# Mutational analysis of a minibinder against a putative excisionase

The binder covered a largely helical surface of a putative excisionase from Gammaproteobacteria. This surface ran from a loop near the N terminus, across a ridge of nonpolar side chains, to the C-terminal helix.

Target sequence: MTTAEKLDFRITPAEWFRGNLLAPIFGISSEAARKYRERGVWLDGKHYRKDPMGKYVFNRQAISNWMQERAT

Starting binder, 84 residues: SNKDDEKDLNFDFEEIDMEEILKAIEEQNKLFSKYFPKQAKELEKLFKELKSKGKSITEKDFKEFTRKNAKIGRRAFEDAAKAQ

Predicted structure:
Amino acid sequence: MTTAEKLDFRITPAEWFRGNLLAPIFGISSEAARKYRERGVWLDGKHYRKDPMGKYVFNRQAISNWMQERAT
Amino acid sequence: SNKDDEKDLNFDFEEIDMEEILKAIEEQNKLFSKYFPKQAKELEKLFKELKSKGKSITEKDFKEFTRKNAKIGRRAFEDAAKAQ
Repeated sequence: MTTAEKLDFRITPAEWFRGNLLAPIFGISSEAARKYRERGVWLDGKHYRKDPMGKYVFNRQAISNWMQERAT
Repeated sequence: SNKDDEKDLNFDFEEIDMEEILKAIEEQNKLFSKYFPKQAKELEKLFKELKSKGKSITEKDFKEFTRKNAKIGRRAFEDAAKAQ
């Protein structure tokens, strides 16, 4: 394992991040995120997707853009 | 407790890069302040309390911050919806 690969496994606000960072960074609870996914407010492949393990990951820029659109 | 919320918050806290997470929170709060000034001040106060603990931030501290941060965020979106 290279140093770069080791850092890639740390929990960071990467381009596609796990949903548990939504609340601390964006103020969006996991329950709210589930509703946004189920109601089509967020789009599969744009705001979120499933990784190969079947876990949801979220696009940092897409969520940030979406928040700004709601505010305006 | 809500099973889904607890599952999302029970990842490996020791593997969190807290410095990068705090940096991301600060960056996101700056963007948020442009559009939700009332809630942004509340979020900034909450964040400064967390950041002031530095390397002493515990999992309990981070979970409590996270719950409060999500509560404030929910109010911001609700207020925006009413103003439309």

In the starting complex, the loop after binder helix 1 lay along target R10 to T12. Binder helices 2 and 4 met the ridge, target A23 to F26, and extended to the helix bearing target W66 and M67. All structures and binding effects described here were predicted computationally, and none was measured. Each variant was built on and compared with the template, the best design up to that point.

## D5T

D5, in binder helix 1, only grazed target S30. Its replacement with threonine left predicted affinity essentially unchanged. T5 formed no lasting contact, suggesting that this position contributed little, and the starting design remained the template.

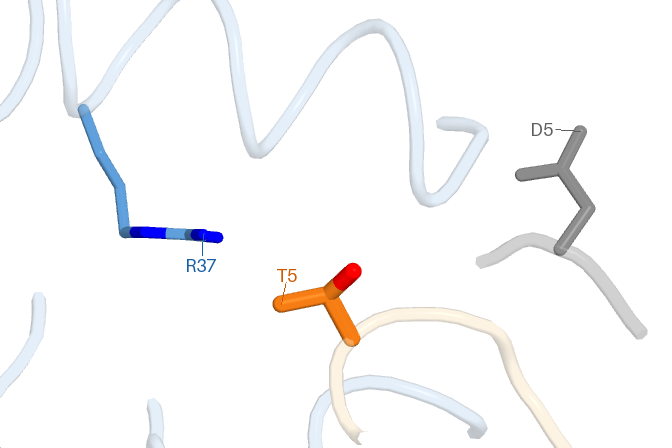
D5T near target R37, with the old binder overlaid on the new pose, the old side chain gray, the new one orange and the target blue. Only one of the repeated predictions is pictured each time, with dashes for its possible hydrogen bonds; the text goes by what most predictions agree on, which may be fewer bonds.

## A24N

A24, in binder helix 2, rested against target P13 and I25. The asparagine variant came out behind in the prediction and was set aside. N24 touched the same residues, so the cost may have come from placing a larger, polar group between nonpolar neighbours without a hydrogen-bond partner.

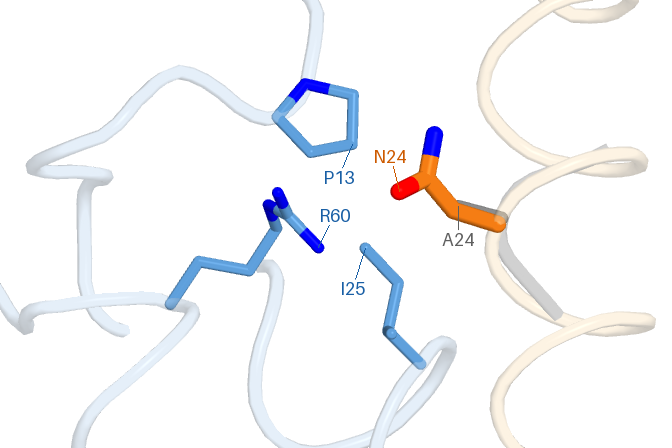
A24N with target P13, I25 and R60.

## D17H and Q84R

Binder loop residue D17 lay against target R10 and T12, forming a salt bridge with R10 and a backbone hydrogen bond with target I11. The binder's terminal Q84 brushed target R70. Together, D17H and Q84R made no appreciable difference to the prediction and were not retained. H17 kept the packing but lost both polar interactions. R84 hydrogen-bonded to the backbone of target R70, a gain possibly offset by bringing like charges together.

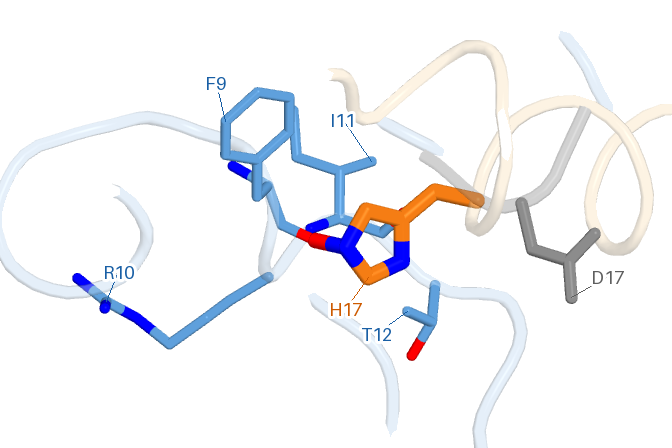
D17H with target F9, R10, I11 and T12, the old binder overlaid on the new pose.

## Y35L

At the end of binder helix 2, Y35 contacted target Q68 and A71. Predicted affinity increased with leucine, and this variant became the template. L35 kept both partners and added target M67, while binder L31 gained target Q68 and binder E15 packed against target I11. The compact aliphatic side chain probably fitted the target helix better than the phenol ring.

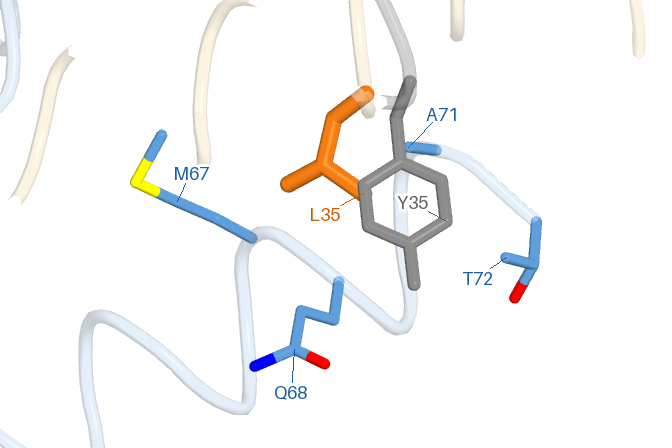
Y35L with target M67, Q68, A71 and T72.

## F11T and L35Q

Polar residues replaced binder F11, a loop residue touching target N20 and P24, and L35, which touched target M67, Q68 and A71. The pair was expected to reduce affinity and was dropped. T11 had no stable partner, Q35 lost target M67, and binder F36 lost target A71. Reduced hydrophobic burial was the likely cause, although either mutation could have been responsible.

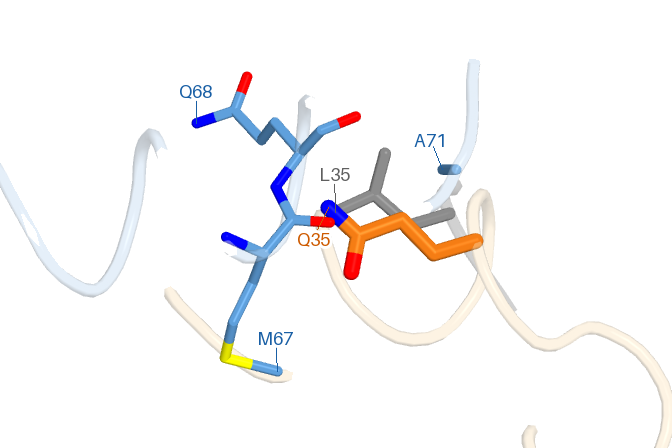
L35Q with target M67, Q68 and A71.

## I16L and G73T

Binder loop residue I16 lay against target I11, whereas G73, in helix 4, scarcely reached target G27. The variant combining I16L and G73T came out ahead in the prediction, and both were carried forward. L16 retained target I11 and T73 settled against target G27, although binder F32 and F77 lost packing with target M67 and I28, respectively. Threonine plausibly filled space beside the target glycine, but its contribution was not isolated.

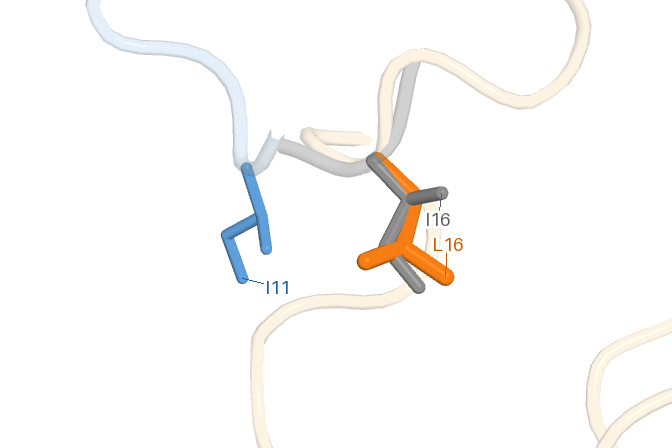
I16L with target I11.

## F62Q

F62, in binder helix 4, sat against target P24. Glutamine caused a large decrease in predicted affinity, so the template stood. Q62 made no lasting contact and the binder shifted, with F11 losing target N20, and E15 and L16 losing their respective backbone bond and packing with target I11. Aromatic rings pack well against proline, and this pairing appeared to hold the wider interface in place.

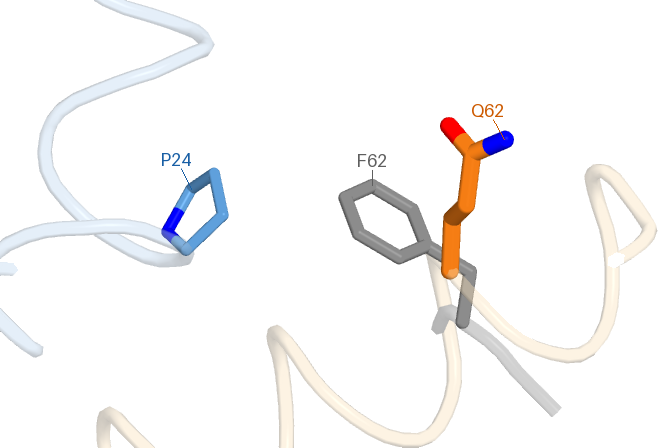
F62Q with target P24.

## F32S and F65Y

F32, in binder helix 2, had only marginal contact with target M67, while F65, in helix 4, touched target P24. With serine and tyrosine at these positions, the prediction stayed level and the template was kept. S32 had no stable partner, Y65 still met target P24, and binder F36 gained target M67. The preserved ring and the nearby phenylalanine may explain the tolerance.

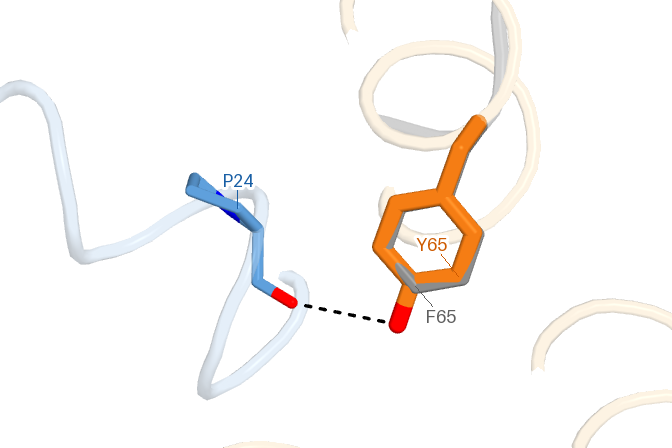
F65Y with target P24.

## T73N and F77L

In binder helix 4, T73 contacted target G27, and F77 lay among target W66, M67 and R70. Predicted affinity decreased with T73N and F77L, and neither was kept. N73 still touched target G27, but L77 merely skimmed target R70, and binder L35 lost target M67. Leucine was probably too short to replace the ring, though a cost from asparagine could not be excluded.

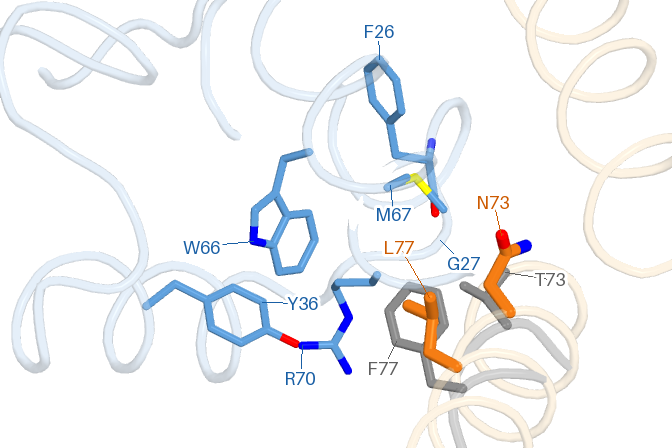
F77L and T73N with target F26, G27, Y36, W66, M67 and R70.

## D17N and F62D

D17N neutralised a binder residue that touched target R10 and T12 and bonded to the backbone of target I11. F62D put a carboxylate in place of the ring on target P24. This variant fell far behind in the prediction and was discarded. It could not be placed reliably on the target, leaving its contacts unknown. Given the F62Q result, loss of the ring was the likelier cause.

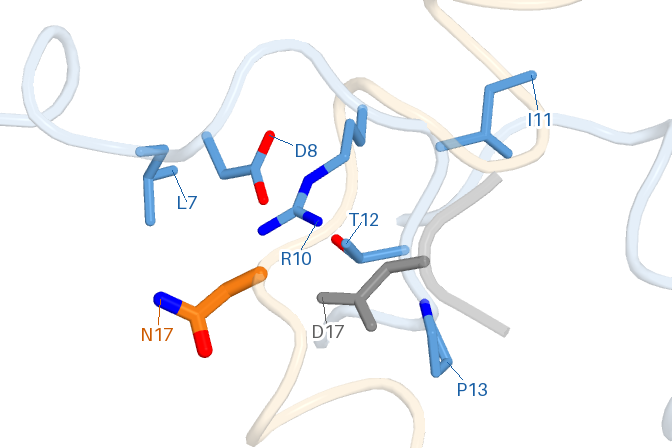
D17N with target L7, D8 and R10 to P13, the variant overlaid on the earlier design's pose.

## A70I

A70, in binder helix 4, touched target G27. Isoleucine here was expected to enhance affinity and entered the template. I70 spanned target A23 and G27, and binder N69 also gained G27, although binder F11 lost target N20. These small target residues presumably left room that a larger hydrophobic side chain could fill.

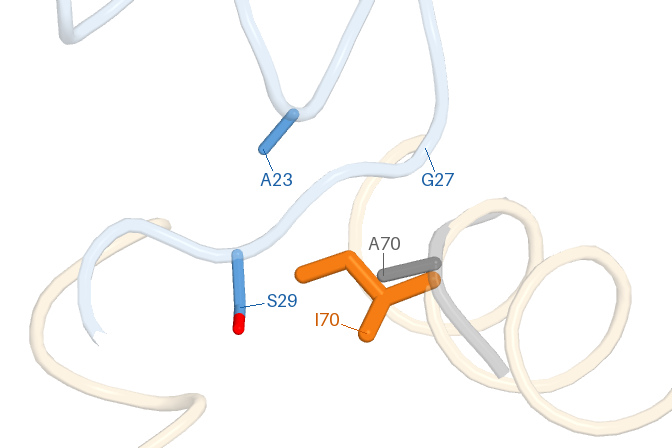
A70I with target A23, G27 and S29.

## L16I and I70A

Binder L16, on target I11, and I70, on target A23 and G27, reverted to isoleucine and alanine. Predicted affinity decreased, and the template retained L16 and I70. I16 made no persistent contact, A70 reached only target G27, and binder N69 lost that glycine. This agreed with the preceding variant's preference for bulk at position 70, although position 16 may also have contributed.

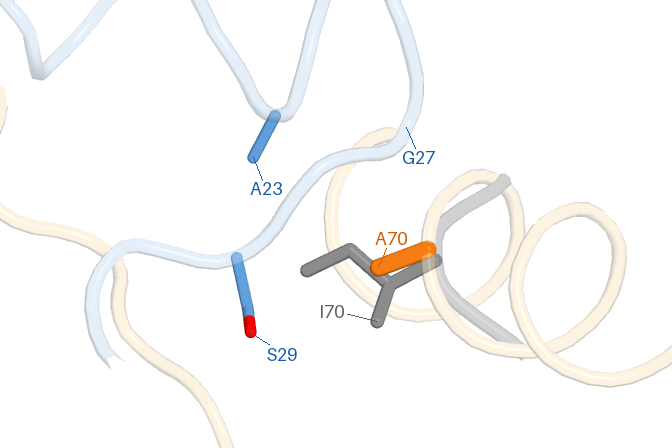
I70A with target A23, G27 and S29.

## L46A

L46, in binder helix 3, had no stable contact with the target. Shortening it to alanine was neutral in the prediction and left the template as it was. A46 likewise had no partner, consistent with a position outside the interface.

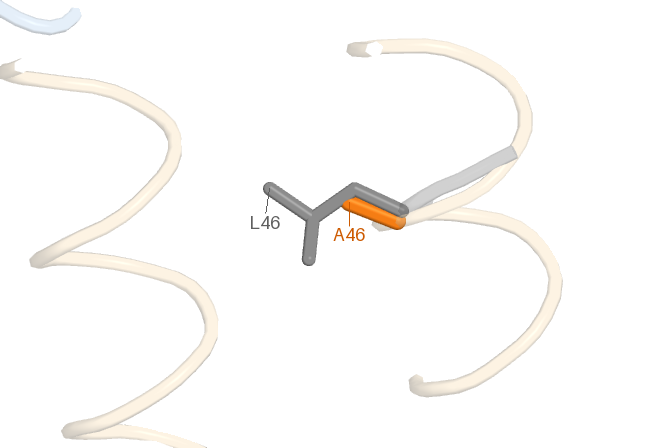
L46A, with no target residue near enough to draw.

## E15W and F77M

Binder loop residue E15 packed against target I11 and shared a backbone hydrogen bond with it, while F77 touched target W66, M67 and R70. E15W and F77M together gave similar predicted affinity and were not adopted. W15 kept both interactions and added target K6 and F9, whereas M77 held target W66 and R70 but lost M67. Methionine may have substituted adequately, or a gain in the loop may have masked a loss.

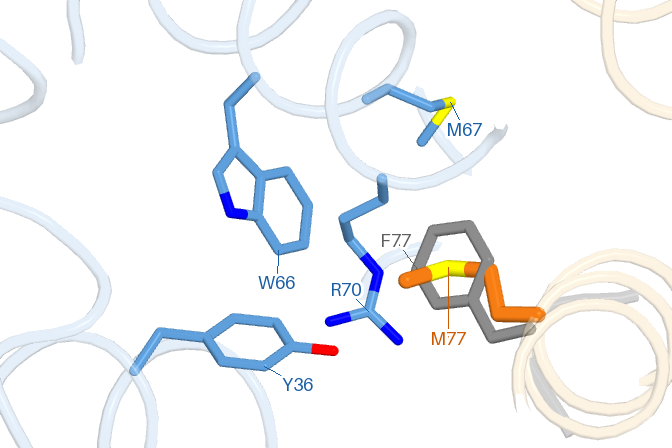
F77M with target Y36, W66, M67 and R70.

## E14Q and L16E

In the binder loop, E14 had no regular partner and L16 lay against target I11. The variant with E14Q and L16E was predicted to bind about as well as the template, which it did not replace. Neither new residue held a contact, and binder E15 and D17 lost their backbone bonds to target I11, while binder D4 gained target E31. The contacts did not explain why these losses cost so little.

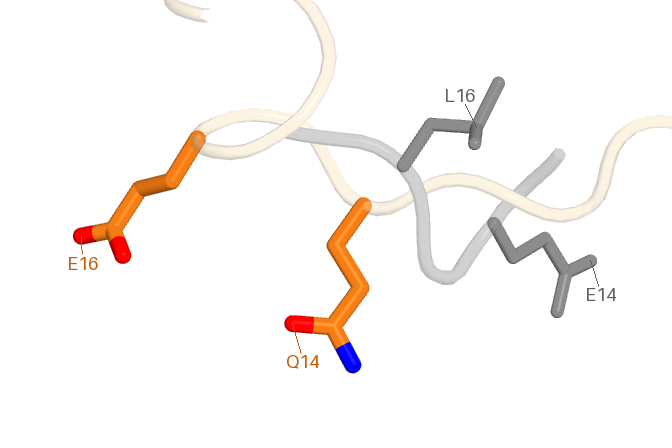
L16E and E14Q, with the old binder overlaid on the new pose and no target residue near enough to draw.

## Q28R and L35E

Charges were introduced into binder helix 2 at Q28, which touched target I25 and F26, and L35, which touched target M67, Q68 and A71. Predicted affinity held steady, and neither mutation was carried forward. E35 lost target M67, but R28 reached it while keeping target I25 and F26 and hydrogen-bonding to their backbones. Arginine may therefore have compensated for the missing leucine.

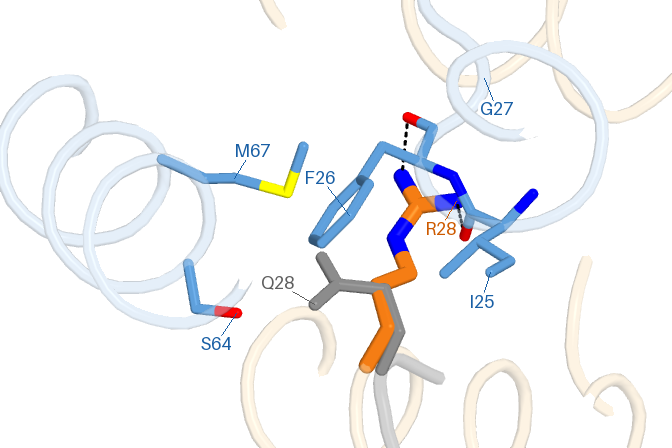
Q28R with target I25, F26, G27, S64 and M67.

## A24N revisited

Binder A24, still against target P13 and I25, was again mutated to asparagine. This time the variant drew level in the prediction, and the template kept alanine. N24 touched target I25 and R60 and hydrogen-bonded to the latter, while binder E15 and L16 lost target I11. Finding a polar partner may have offset the penalty seen earlier.

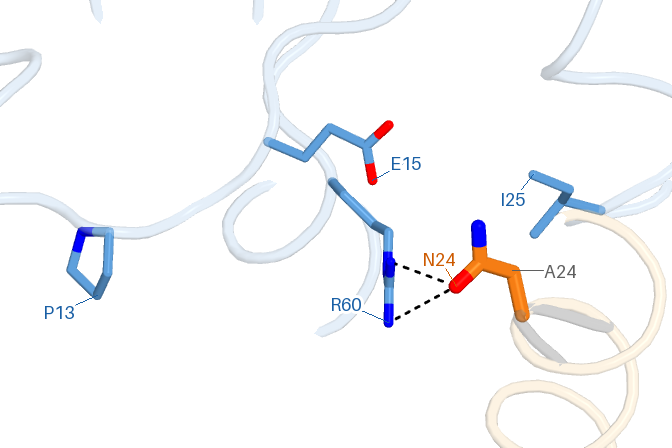
A24N with target P13, E15, I25 and R60.

## N69F

N69, in binder helix 4, hydrogen-bonded to the backbone of target A23 and P24 and touched target G27. Phenylalanine was expected neither to enhance nor to reduce affinity, and was not retained. F69 lay along target P24 to G27. Binder T73 gained a bond to the backbone of target G27, while binder I70 lost that residue. Broader packing seemed to balance the lost amide bonds.

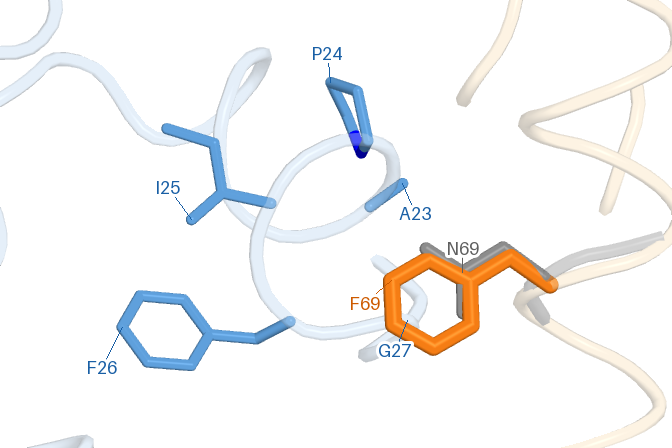
N69F with target A23, P24, I25, F26 and G27.

## L35M

Binder L35, against target M67, Q68 and A71, was exchanged for methionine. The prediction showed no clear change, and leucine stayed. M35 kept the same partners, although binder L31 lost target S64 and Q68. Either nonpolar side chain apparently suited this patch.

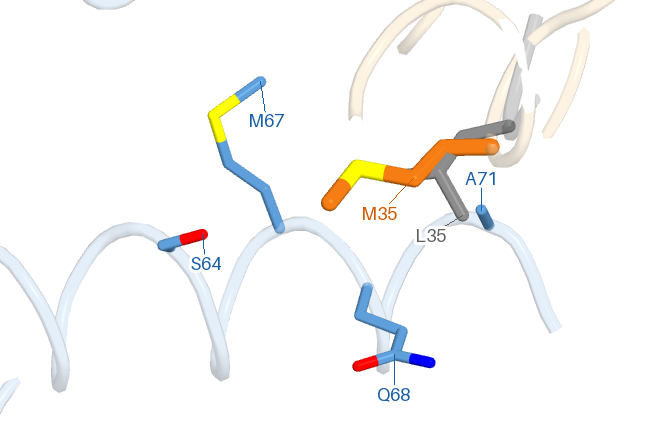
L35M with target S64, M67, Q68 and A71.

## The final design and the target's preferences

The best design overall carried I16L, Y35L, A70I and G73T. It came out far ahead of the starting binder in the prediction, and its interface was modelled with confidence.

Final sequence: SNKDDEKDLNFDFEELDMEEILKAIEEQNKLFSKLFPKQAKELEKLFKELKSKGKSITEKDFKEFTRKNIKITRRAFEDAAKAQ

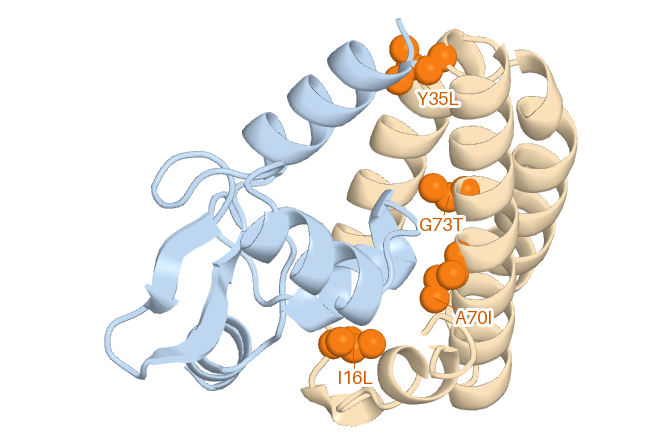
The final complex, with the target pale blue, the binder pale orange and the side chains that differ from the start shown as orange spheres.

The predictions favoured close, mostly hydrophobic coverage of target A23 to G27. The clearest requirement was binder F62 against target P24, supported by a bulky aliphatic residue at binder position 70. Threonine at 73 was favoured jointly with leucine at 16, and position 69 accepted either a hydrogen-bonding amide or an aromatic ring. Against the target's C-terminal helix, binder position 35 was well served by leucine or methionine, and position 77 appeared to need a side chain long enough to reach target W66 and R70.

Binder positions 5, 14 to 17, 32 and 46 tolerated at least some substitutions. The predictions argued most strongly against a polar or charged residue at binder position 62. More tentatively, they disfavoured T73N combined with F77L, F11T combined with L35Q, and an amide at position 24 without a hydrogen-bond partner on the target.